Side-chain chemistry at a nanobody interface with SdhE

This site on SdhE, an FAD assembly factor from Pseudomonadota, posed a mixed chemical problem: exposed hydrophobic side chains on its helices lay among glutamates and arginines. A binder had to cover the greasy surface without leaving those charges cut off from both water and a partner. All structures and binding outcomes described here were computed, and none came from an assay.

Target sequence: MVEDVELNRLFWHSRRGMLELDVLLVPFTKEVYATLNEVDRALYVRLLTCEDQDMFGWFMERSESEDPELQRMVRMILDRVQPK

Starting nanobody sequence: EVQLLESGGGEVQPGGSLRLSCAASGFSVSEASLSWYRQAPGKQREWVSTIEIAGNTEYAESVKGRFTISRDNAKNTLYLQMSSLRAEDTAVYYCAALLVRYDESGTEPIRGFKYWGQGTLVTVKP

This is the structural model for those sequences.
Amino acid sequence: MVEDVELNRLFWHSRRGMLELDVLLVPFTKEVYATLNEVDRALYVRLLTCEDQDMFGWFMERSESEDPELQRMVRMILDRVQPK
Amino acid sequence: EVQLLESGGGEVQPGGSLRLSCAASGFSVSEASLSWYRQAPGKQREWVSTIEIAGNTEYAESVKGRFTISRDNAKNTLYLQMSSLRAEDTAVYYCAALLVRYDESGTEPIRGFKYWGQGTLVTVKP
Repeated sequence: MVEDVELNRLFWHSRRGMLELDVLLVPFTKEVYATLNEVDRALYVRLLTCEDQDMFGWFMERSESEDPELQRMVRMILDRVQPK
Repeated sequence: EVQLLESGGGEVQPGGSLRLSCAASGFSVSEASLSWYRQAPGKQREWVSTIEIAGNTEYAESVKGRFTISRDNAKNTLYLQMSSLRAEDTAVYYCAALLVRYDESGTEPIRGFKYWGQGTLVTVKP
């Protein structure tokens, strides 16, 4: 179970002030985070500790993270933004 | 209906120039983060250039100084001006857009969607 306080904290951490990041991270926090298992929740929290420029490069598919687990989370987030 | 349609590809001699166009419909190019990617035969797709919603431009190191990304809001079109072309630039070039949906007030961004064009072939003769 994920507490409202935890979700609210992650919501604020997922707002980076770069529009391209915000429209990817904020919906993931609001809609997906609580459905993740403990391993993936911890992984997402760790992703949010990364620098904005690194994440921007990954999410714009300019480069991939050298950490395979972070790259797996990046792909999970990116798969959600494809229109049907 | 959101669509991206690339054009302007063709054959060119080394050192030559081409301008690629990506005509957008269903959204305004001023409200999207717009990118070019390319894929050479047998290789993975690679990023070429981006023009951010805020207007900043970024380039892959392999094309800096030779390629220029721009957009024309009146024509609703993204461009890639390529010069000093080399054989290694041969690829299918794709444009992509990250669109932002806003809330009912029009002030809060709530979600992004990424759309892709179908590609245009650029061949630089050996």

Residues were numbered sequentially along each chain, not by an antibody scheme. Each step was built on the best design so far and compared with it.

1. The edit was tyrosine 115 to phenylalanine, in the binder's third binding loop, CDR3, where Tyr115 rested against target Pro83. The variant was predicted to leave the binder about as able to bind, and it was not kept. Phe115 made the same contact, suggesting that the hydroxyl added little.

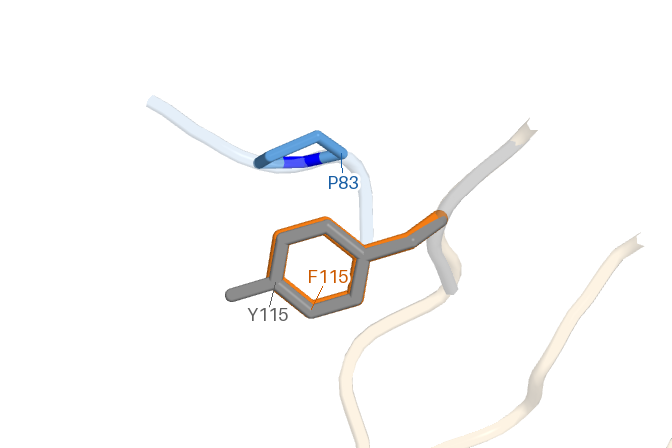
Tyrosine 115 to phenylalanine beside target Pro83, with the old side chain gray, the new one orange and the target blue. Throughout, dashed lines are the polar contacts of just the one model drawn; a bond that most other predictions lack is treated as absent in the text.

2. Glutamate 108 to tyrosine changed a CDR3 residue that formed a salt bridge with target Arg15. In the prediction, this rendered the binder neither clearly more nor less potent, so the starting design stood. Tyr108 had no steady target contact. The bridge was probably worth little, as is common for ion pairs surrounded by water.

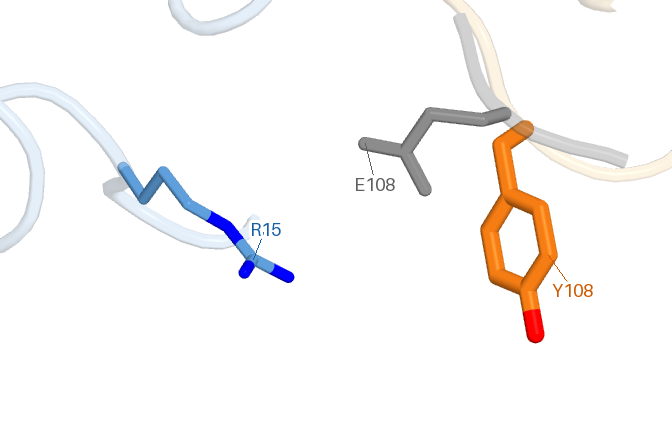
Glutamate 108 to tyrosine, with target Arg15.

3. Three CDR3 edits came together: valine 100 to phenylalanine, glycine 112 to isoleucine and lysine 114 to tyrosine. Val100 lay against target Leu19 and Val23, and Gly112 shared a backbone hydrogen bond with that valine. Lys114 paired with target Glu61 and bonded backbone to backbone with target Val81. Here was the computed effect: affinity fell sharply. No reliable binding arrangement emerged. Three bulky replacements may have crowded a closely fitted loop.

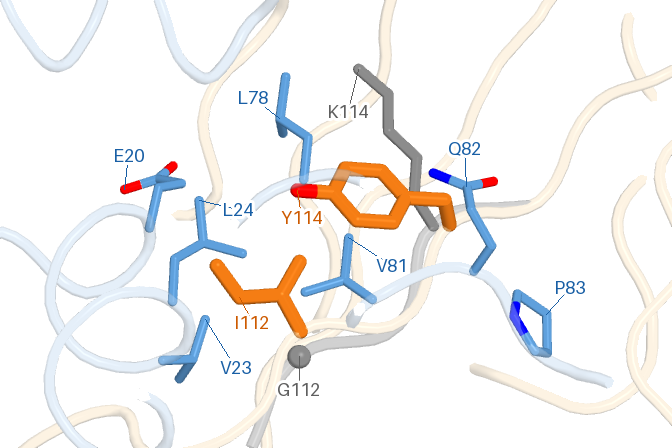
Lysine 114 to tyrosine and glycine 112 to isoleucine, laid onto the earlier pose near target Val23, Leu24 and Val81.

4. This step combined leucine 98 to lysine with arginine 111 to tyrosine, both in CDR3. Leu98 touched target Glu20 and Met60, while Arg111 lay on target Pro27 and formed a salt bridge with target Glu31, close to the like charge of target Arg80. With these edits, predicted binding weakened greatly. The binder could not be placed with confidence. Burying a new charge, losing the bridge or both could have been responsible.

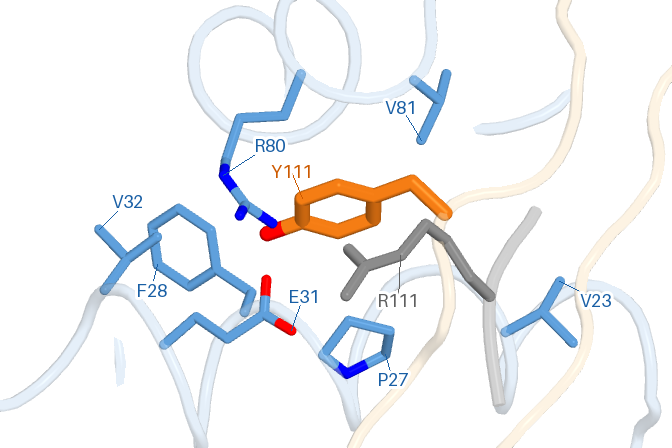
Arginine 111 to tyrosine, laid onto the earlier pose near target Pro27, Glu31 and Arg80.

5. The edits were isoleucine 53 to valine in CDR2, isoleucine 110 to valine and arginine 111 to tyrosine. Ile53 touched target Leu19 and hydrogen-bonded through its backbone to target Glu20, Ile110 grazed target Pro27, and Arg111 bridged to target Glu31. With these edits, the binder's modelled hold on the target loosened. Its position was too uncertain to read contacts from, although tyrosine could not have supplied arginine's positive charge.

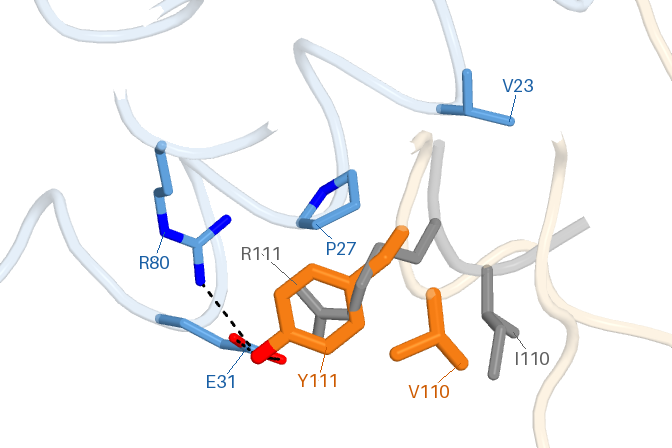
Arginine 111 to tyrosine and isoleucine 110 to valine, with target Val23, Pro27, Glu31 and Arg80.

6. Serine 33 to tryptophan in CDR1 accompanied proline 109 to tyrosine and glycine 112 to tyrosine in CDR3. The old residues met the target at Glu20, Leu19 and the Val23 backbone, respectively. The variant was expected to leave the binder far less able to bind. No dependable pose was found, perhaps because large rings did not fit where compact residues had sat.

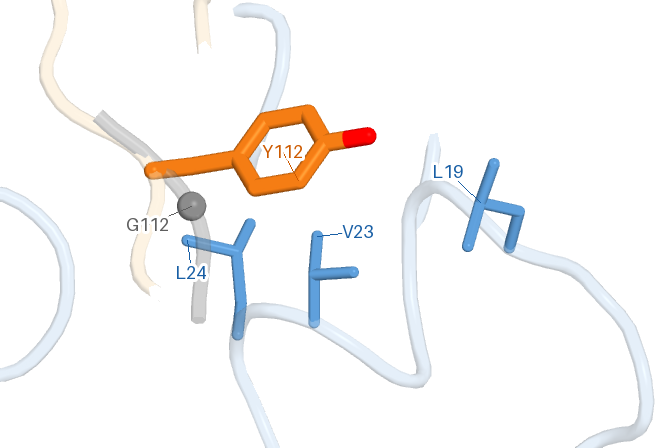
Glycine 112 to tyrosine, with target Leu19, Val23 and Leu24.

7. Leucine 99 to valine altered a CDR3 residue with no steady target contact. The edit rendered the binder far more potent in the prediction, and this became the best design so far. Val99 had no steady contact either, although binder Glu52 no longer sat close to the like charge of target Glu20. Direct contacts did not explain the gain. Valine's branch near the backbone favors extended conformations and may have steadied its contacting neighbors, Leu98 and Val100.

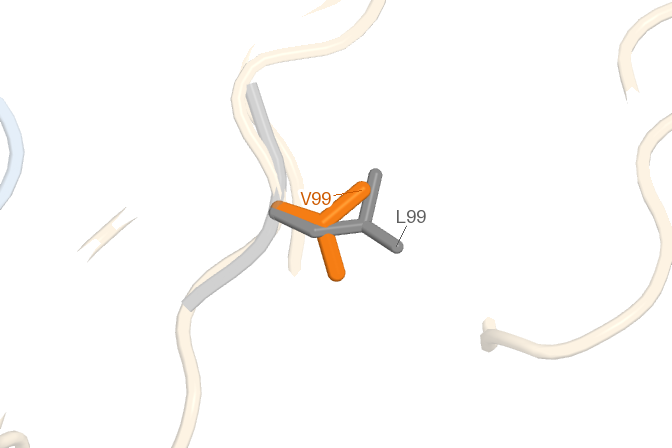
Leucine 99 to valine, with no target residue near enough to draw.

8. Arginine 111 to lysine changed the side chain that lay on target Pro27 and paired with target Glu31. Here was its predicted effect: it lowered affinity, so arginine stayed. Lys111 kept both contacts and remained near target Arg80, leaving the loss unexplained by contacts alone. Arginine's flat, broadly charged tip may have suited this surface better than lysine's compact one.

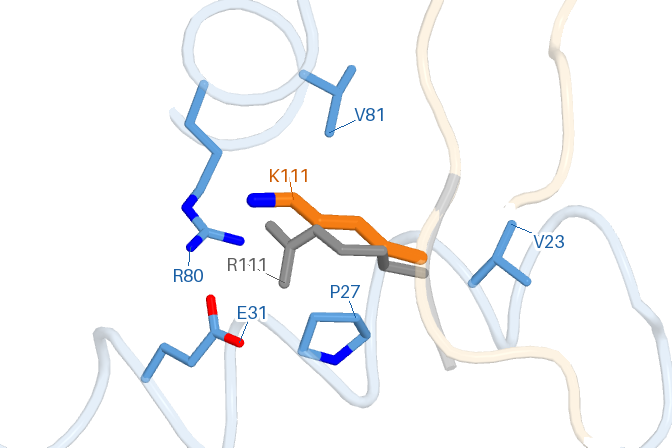
Arginine 111 to lysine, with target Pro27, Glu31 and Arg80.

9. This step joined leucine 98 to arginine, lysine 114 to tyrosine and tyrosine 115 to glutamate. Leu98 now touched target Glu20 and Leu24, Lys114 bonded to target Glu61 and Val81, and Tyr115 met target Pro83. With these edits, computed binding weakened. The binder shifted: Arg98 lay against target Glu20, Val23 and Met60 and bonded to the target's Phe59 backbone, Tyr114 rested on target Leu24 and Val81, and Glu115 had no steady partner. The new contacts apparently did not repay the loss of Lys114's bonds and of CDR2 contacts with target Glu20 and Phe56.

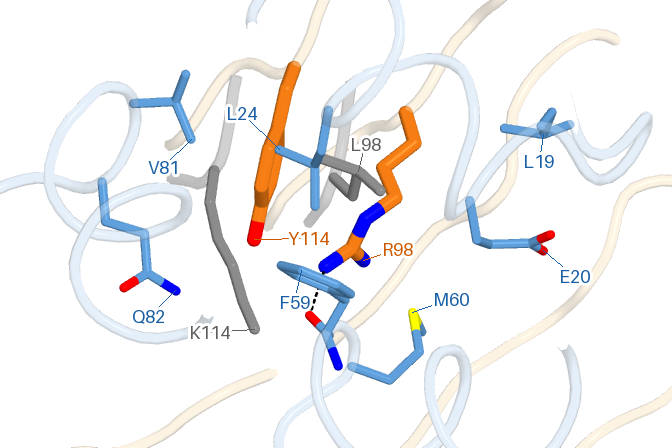
Leucine 98 to arginine and lysine 114 to tyrosine, with target Glu20, Leu24, Phe59, Met60 and Val81.

10. The edits were proline 109 to glutamine, glycine 112 to lysine and phenylalanine 113 to isoleucine. These CDR3 residues met the target at Leu19, the Val23 backbone and Pro83, respectively. With the three edits, the predicted hold loosened greatly. Gln109 lost contact, Lys112 bonded to the target backbone at Arg80 and Gln82, and Ile113 settled on target Val23, Leu24 and Val81. Binder Arg111 also left target Pro27, suggesting that the loop had slipped out of its earlier alignment.

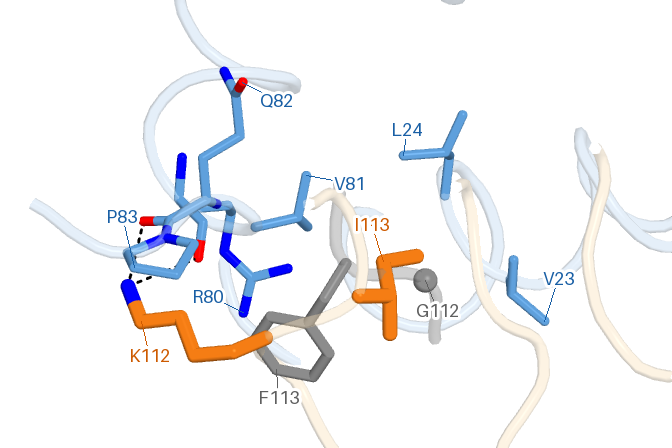
Glycine 112 to lysine and phenylalanine 113 to isoleucine near target Val23, Leu24, Val81 and Gln82, with the old binder laid onto the new pose.

11. Isoleucine 53 to lysine and glutamate 58 to aspartate, in CDR2, came with proline 109 to tyrosine. Ile53 and Pro109 both touched target Leu19, Ile53 also engaged target Glu20, and Glu58 brushed target Arg62. The variant was predicted to leave the binder less able to bind. Asp58 formed a salt bridge with target Arg62, and Tyr109 reached target Val26, Pro27, Lys30 and Glu31, but Lys53 kept only its leucine contact. Losing the backbone bond to target Glu20 and part of the cover over target Leu19 may have outweighed the additions.

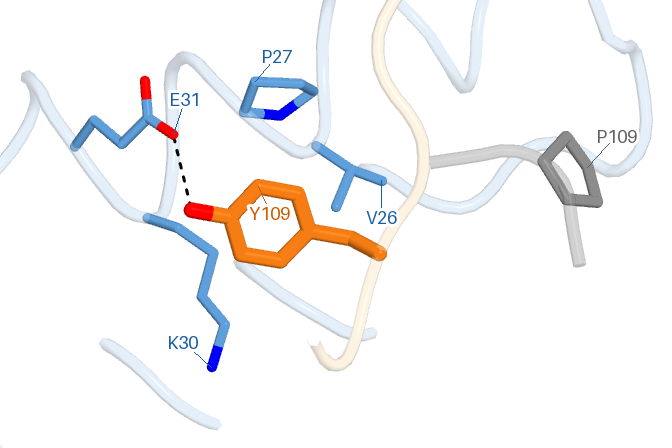
Proline 109 to tyrosine near target Val26, Pro27, Lys30 and Glu31, with the old binder laid onto the new pose.

12. Leucine 98 to phenylalanine and valine 100 to isoleucine enlarged two CDR3 side chains, the first against target Glu20 and Leu24, the second against target Leu19 and Val23. The pair rendered the binder less potent in the model. Phe98 added target Val23 and Met60, and Ile100 kept valine's partners. However, binder Gly112 lost its bond to target Val23 and binder Arg111 came off target Pro27, as though the extra bulk had propped the loop away.

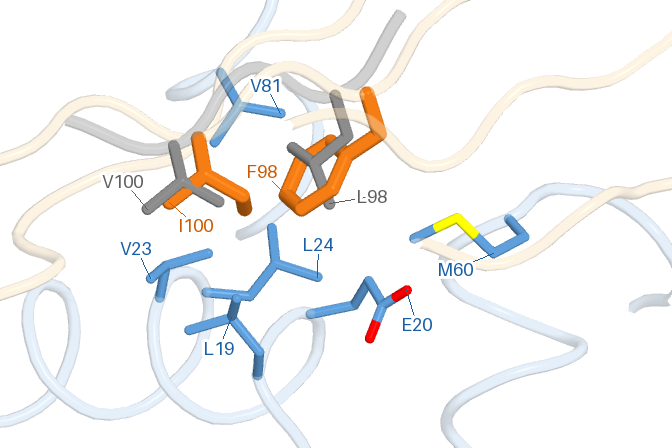
Leucine 98 to phenylalanine and valine 100 to isoleucine, with target Leu19, Glu20, Val23, Leu24 and Met60.

13. Serine 33 to lysine was paired with arginine 111 to tyrosine. Ser33 sat against target Glu20, and Arg111 against target Pro27 and Glu31. Here was the modelled result: affinity dropped steeply. No trustworthy pose remained. Lysine offered a charge opposite to target Glu20 but may have lacked room, and its effect could not be separated from the loss of arginine.

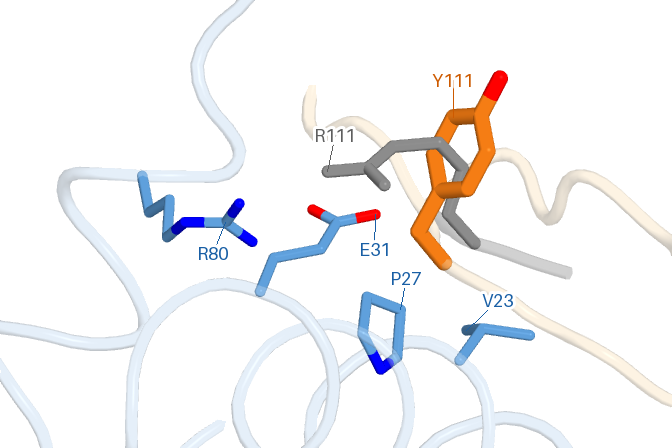
Arginine 111 to tyrosine, laid onto the earlier pose beside target Val23, Pro27, Glu31 and Arg80.

14. Two CDR2 edits followed, glutamate 52 to threonine and isoleucine 53 to leucine. Glu52 lay against target Phe56, while Ile53 touched target Leu19 and Glu20 and made a backbone bond to the latter. With these edits, predicted binding improved, and both were carried forward. Leu53 preserved isoleucine's contacts, and Thr52 only skimmed target Glu20 and Phe56. Removing a negative charge from the neighborhood of target Glu20 may have helped, as may leucine's different shape, but neither edit was tested alone.

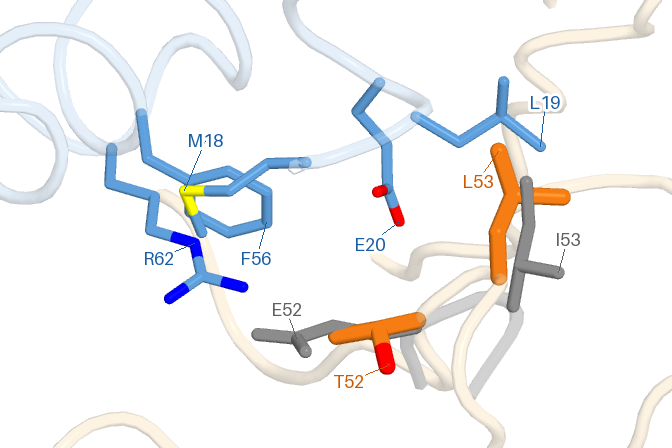
Isoleucine 53 to leucine and glutamate 52 to threonine, with target Leu19, Glu20 and Phe56.

15. The edits were isoleucine 110 to tyrosine, glycine 112 to valine and lysine 114 to tyrosine. Ile110 grazed target Pro27, Gly112 bonded to target Val23, and Lys114 engaged target Glu61 and Val81. With these edits, the computed hold loosened greatly. Tyr110 made only glancing contact. Val112 pressed on target Val23, Leu24 and Val81 without glycine's backbone bond, and Tyr114 kept its own backbone bond but traded the salt bridge for contacts including target Phe59 and Leu78. Binder Pro109 and Arg111 lost their packing, so added bulk had probably displaced the loop.

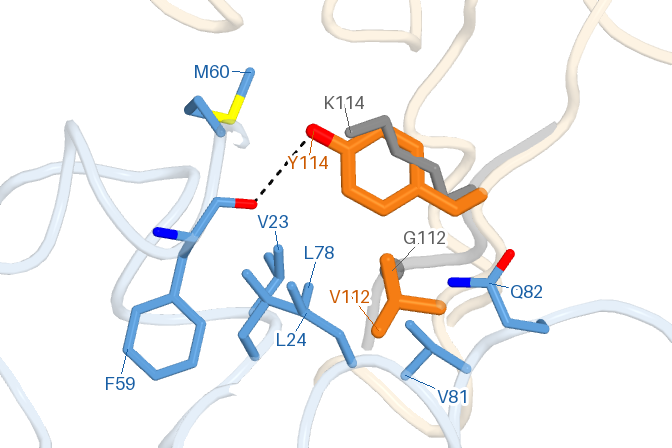
Lysine 114 to tyrosine and glycine 112 to valine, with target Val23, Leu24, Phe59, Leu78 and Val81.

16. In the binder, glutamate 31 to asparagine in CDR1 joined arginine 101 to tyrosine and phenylalanine 113 to arginine in CDR3. Only Phe113 had a steady contact, with target Pro83. The variant was predicted to leave the binder better able to bind, and it became the best design so far. Asn31 and Tyr101 had no steady partners and Arg113 only brushed target Val81, but binder Lys114 and framework Trp116 gained packing and a hydrogen bond, respectively, with target Gln82. The benefit seemed indirect and could not be assigned to one edit.

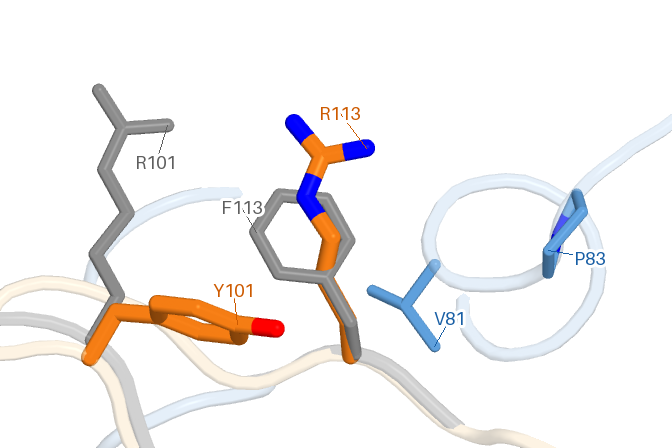
Phenylalanine 113 to arginine and arginine 101 to tyrosine, with target Val81 and Pro83.

17. Isoleucine 110 to threonine changed a CDR3 residue in slight contact with target Pro27. It rendered the binder about equally potent in the prediction and was not kept. Thr110 made the same glancing contact, suggesting that a hydrophobic side chain contributed little there.

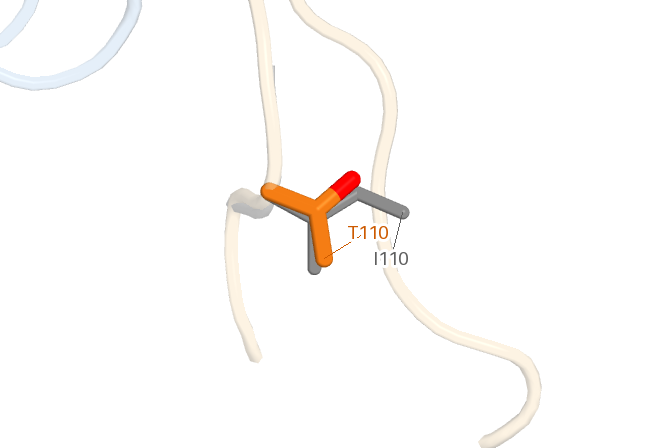
Isoleucine 110 to threonine, with no target residue near enough to draw.

18. This step combined threonine 52 to serine, arginine 111 to glycine and lysine 114 to leucine. Thr52 skimmed target Glu20 and Phe56, while Arg111 and Lys114 bridged to target Glu31 and Glu61, respectively. Here was the expected effect: affinity fell. Ser52 and Gly111 scarcely reached the target. Leu114 kept the backbone bond to target Val81 and the contact with target Gln82, but both salt bridges were gone, and framework Tyr37 no longer lay against target Glu61. The missing charge pairs were a likely cause.

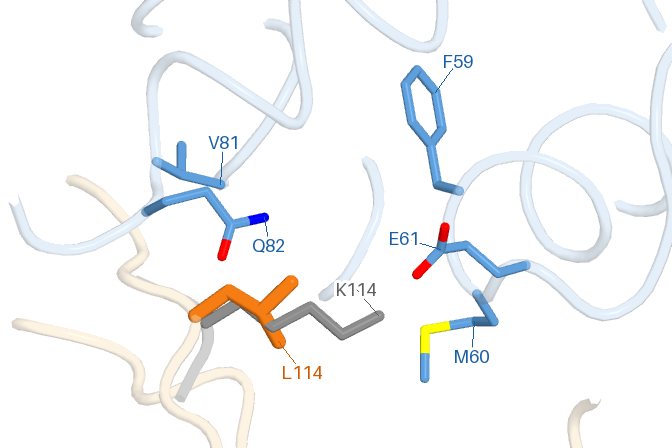
Lysine 114 to leucine, with target Glu61, Val81 and Gln82.

19. Tyrosine 115 to leucine replaced the CDR3 ring resting on target Pro83. With this edit, predicted binding held roughly steady, and tyrosine stayed. Leu115 hardly reached the proline. Elsewhere, binder Thr50 bonded to target Arg62 and binder Leu98 met target Val23, while binder Arg111 left target Pro27. Either the ring contributed little or these changes offset its loss.

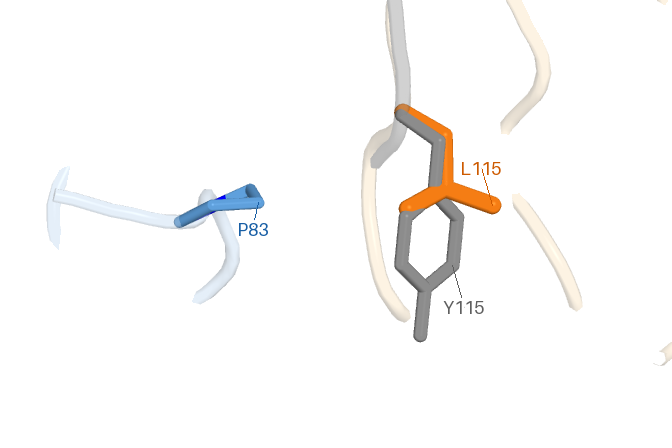
Tyrosine 115 to leucine, with target Pro83.

The best design overall was the one from step 16, with far better predicted binding than the start and a confidently modelled interface. It carried leucine 99 to valine, glutamate 52 to threonine, isoleucine 53 to leucine, glutamate 31 to asparagine, arginine 101 to tyrosine and phenylalanine 113 to arginine.

Final sequence: EVQLLESGGGEVQPGGSLRLSCAASGFSVSNASLSWYRQAPGKQREWVSTITLAGNTEYAESVKGRFTISRDNAKNTLYLQMSSLRAEDTAVYYCAALVVYYDESGTEPIRGRKYWGQGTLVTVKP

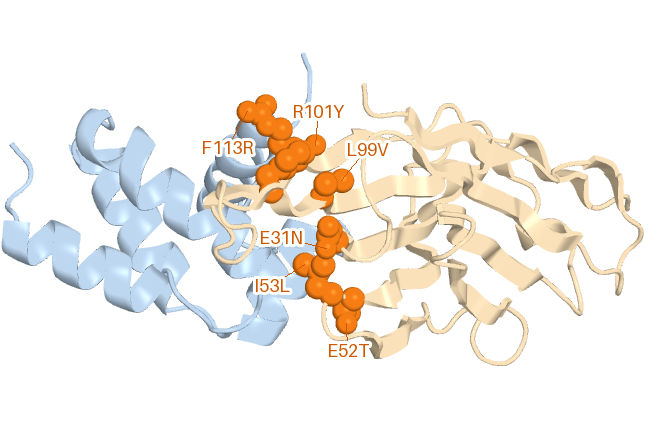
The whole final complex, with the target pale blue, the binder pale orange and side chains that differ from the start as orange spheres.

At the center of the site, the predictions favored moderately sized nonpolar side chains: binder Leu53, Leu98, Val100 and Pro109 over target Leu19, Glu20 and Val23. They also favored a small Ser33, hydrogen-bonded to target Glu20, and backbone bonds from Gly112 and Lys114 to target Val23 and Val81. Valine at binder position 99 gave the only large gain, without steadily touching the target.

Around that center, the favored design matched charges. Binder Arg111 paired with target Glu31, where lysine was a poorer substitute; Lys114 and framework Arg45 paired with target Glu61; and Glu58 paired with target Arg62. Framework Tyr37, Trp47 and Trp116 added contacts but were never varied, while binder positions 108, 110 and 115 tolerated the single edits tried.

The predictions disfavored enlarging binder Ser33, Leu98 or Gly112, replacing Pro109, and removing the positive charges at 111 and 114, although that evidence came from combined edits. Overall, they favored keeping CDR3 close against the target, with its backbone bonds and salt bridges intact, over reaching for extra contacts with larger side chains.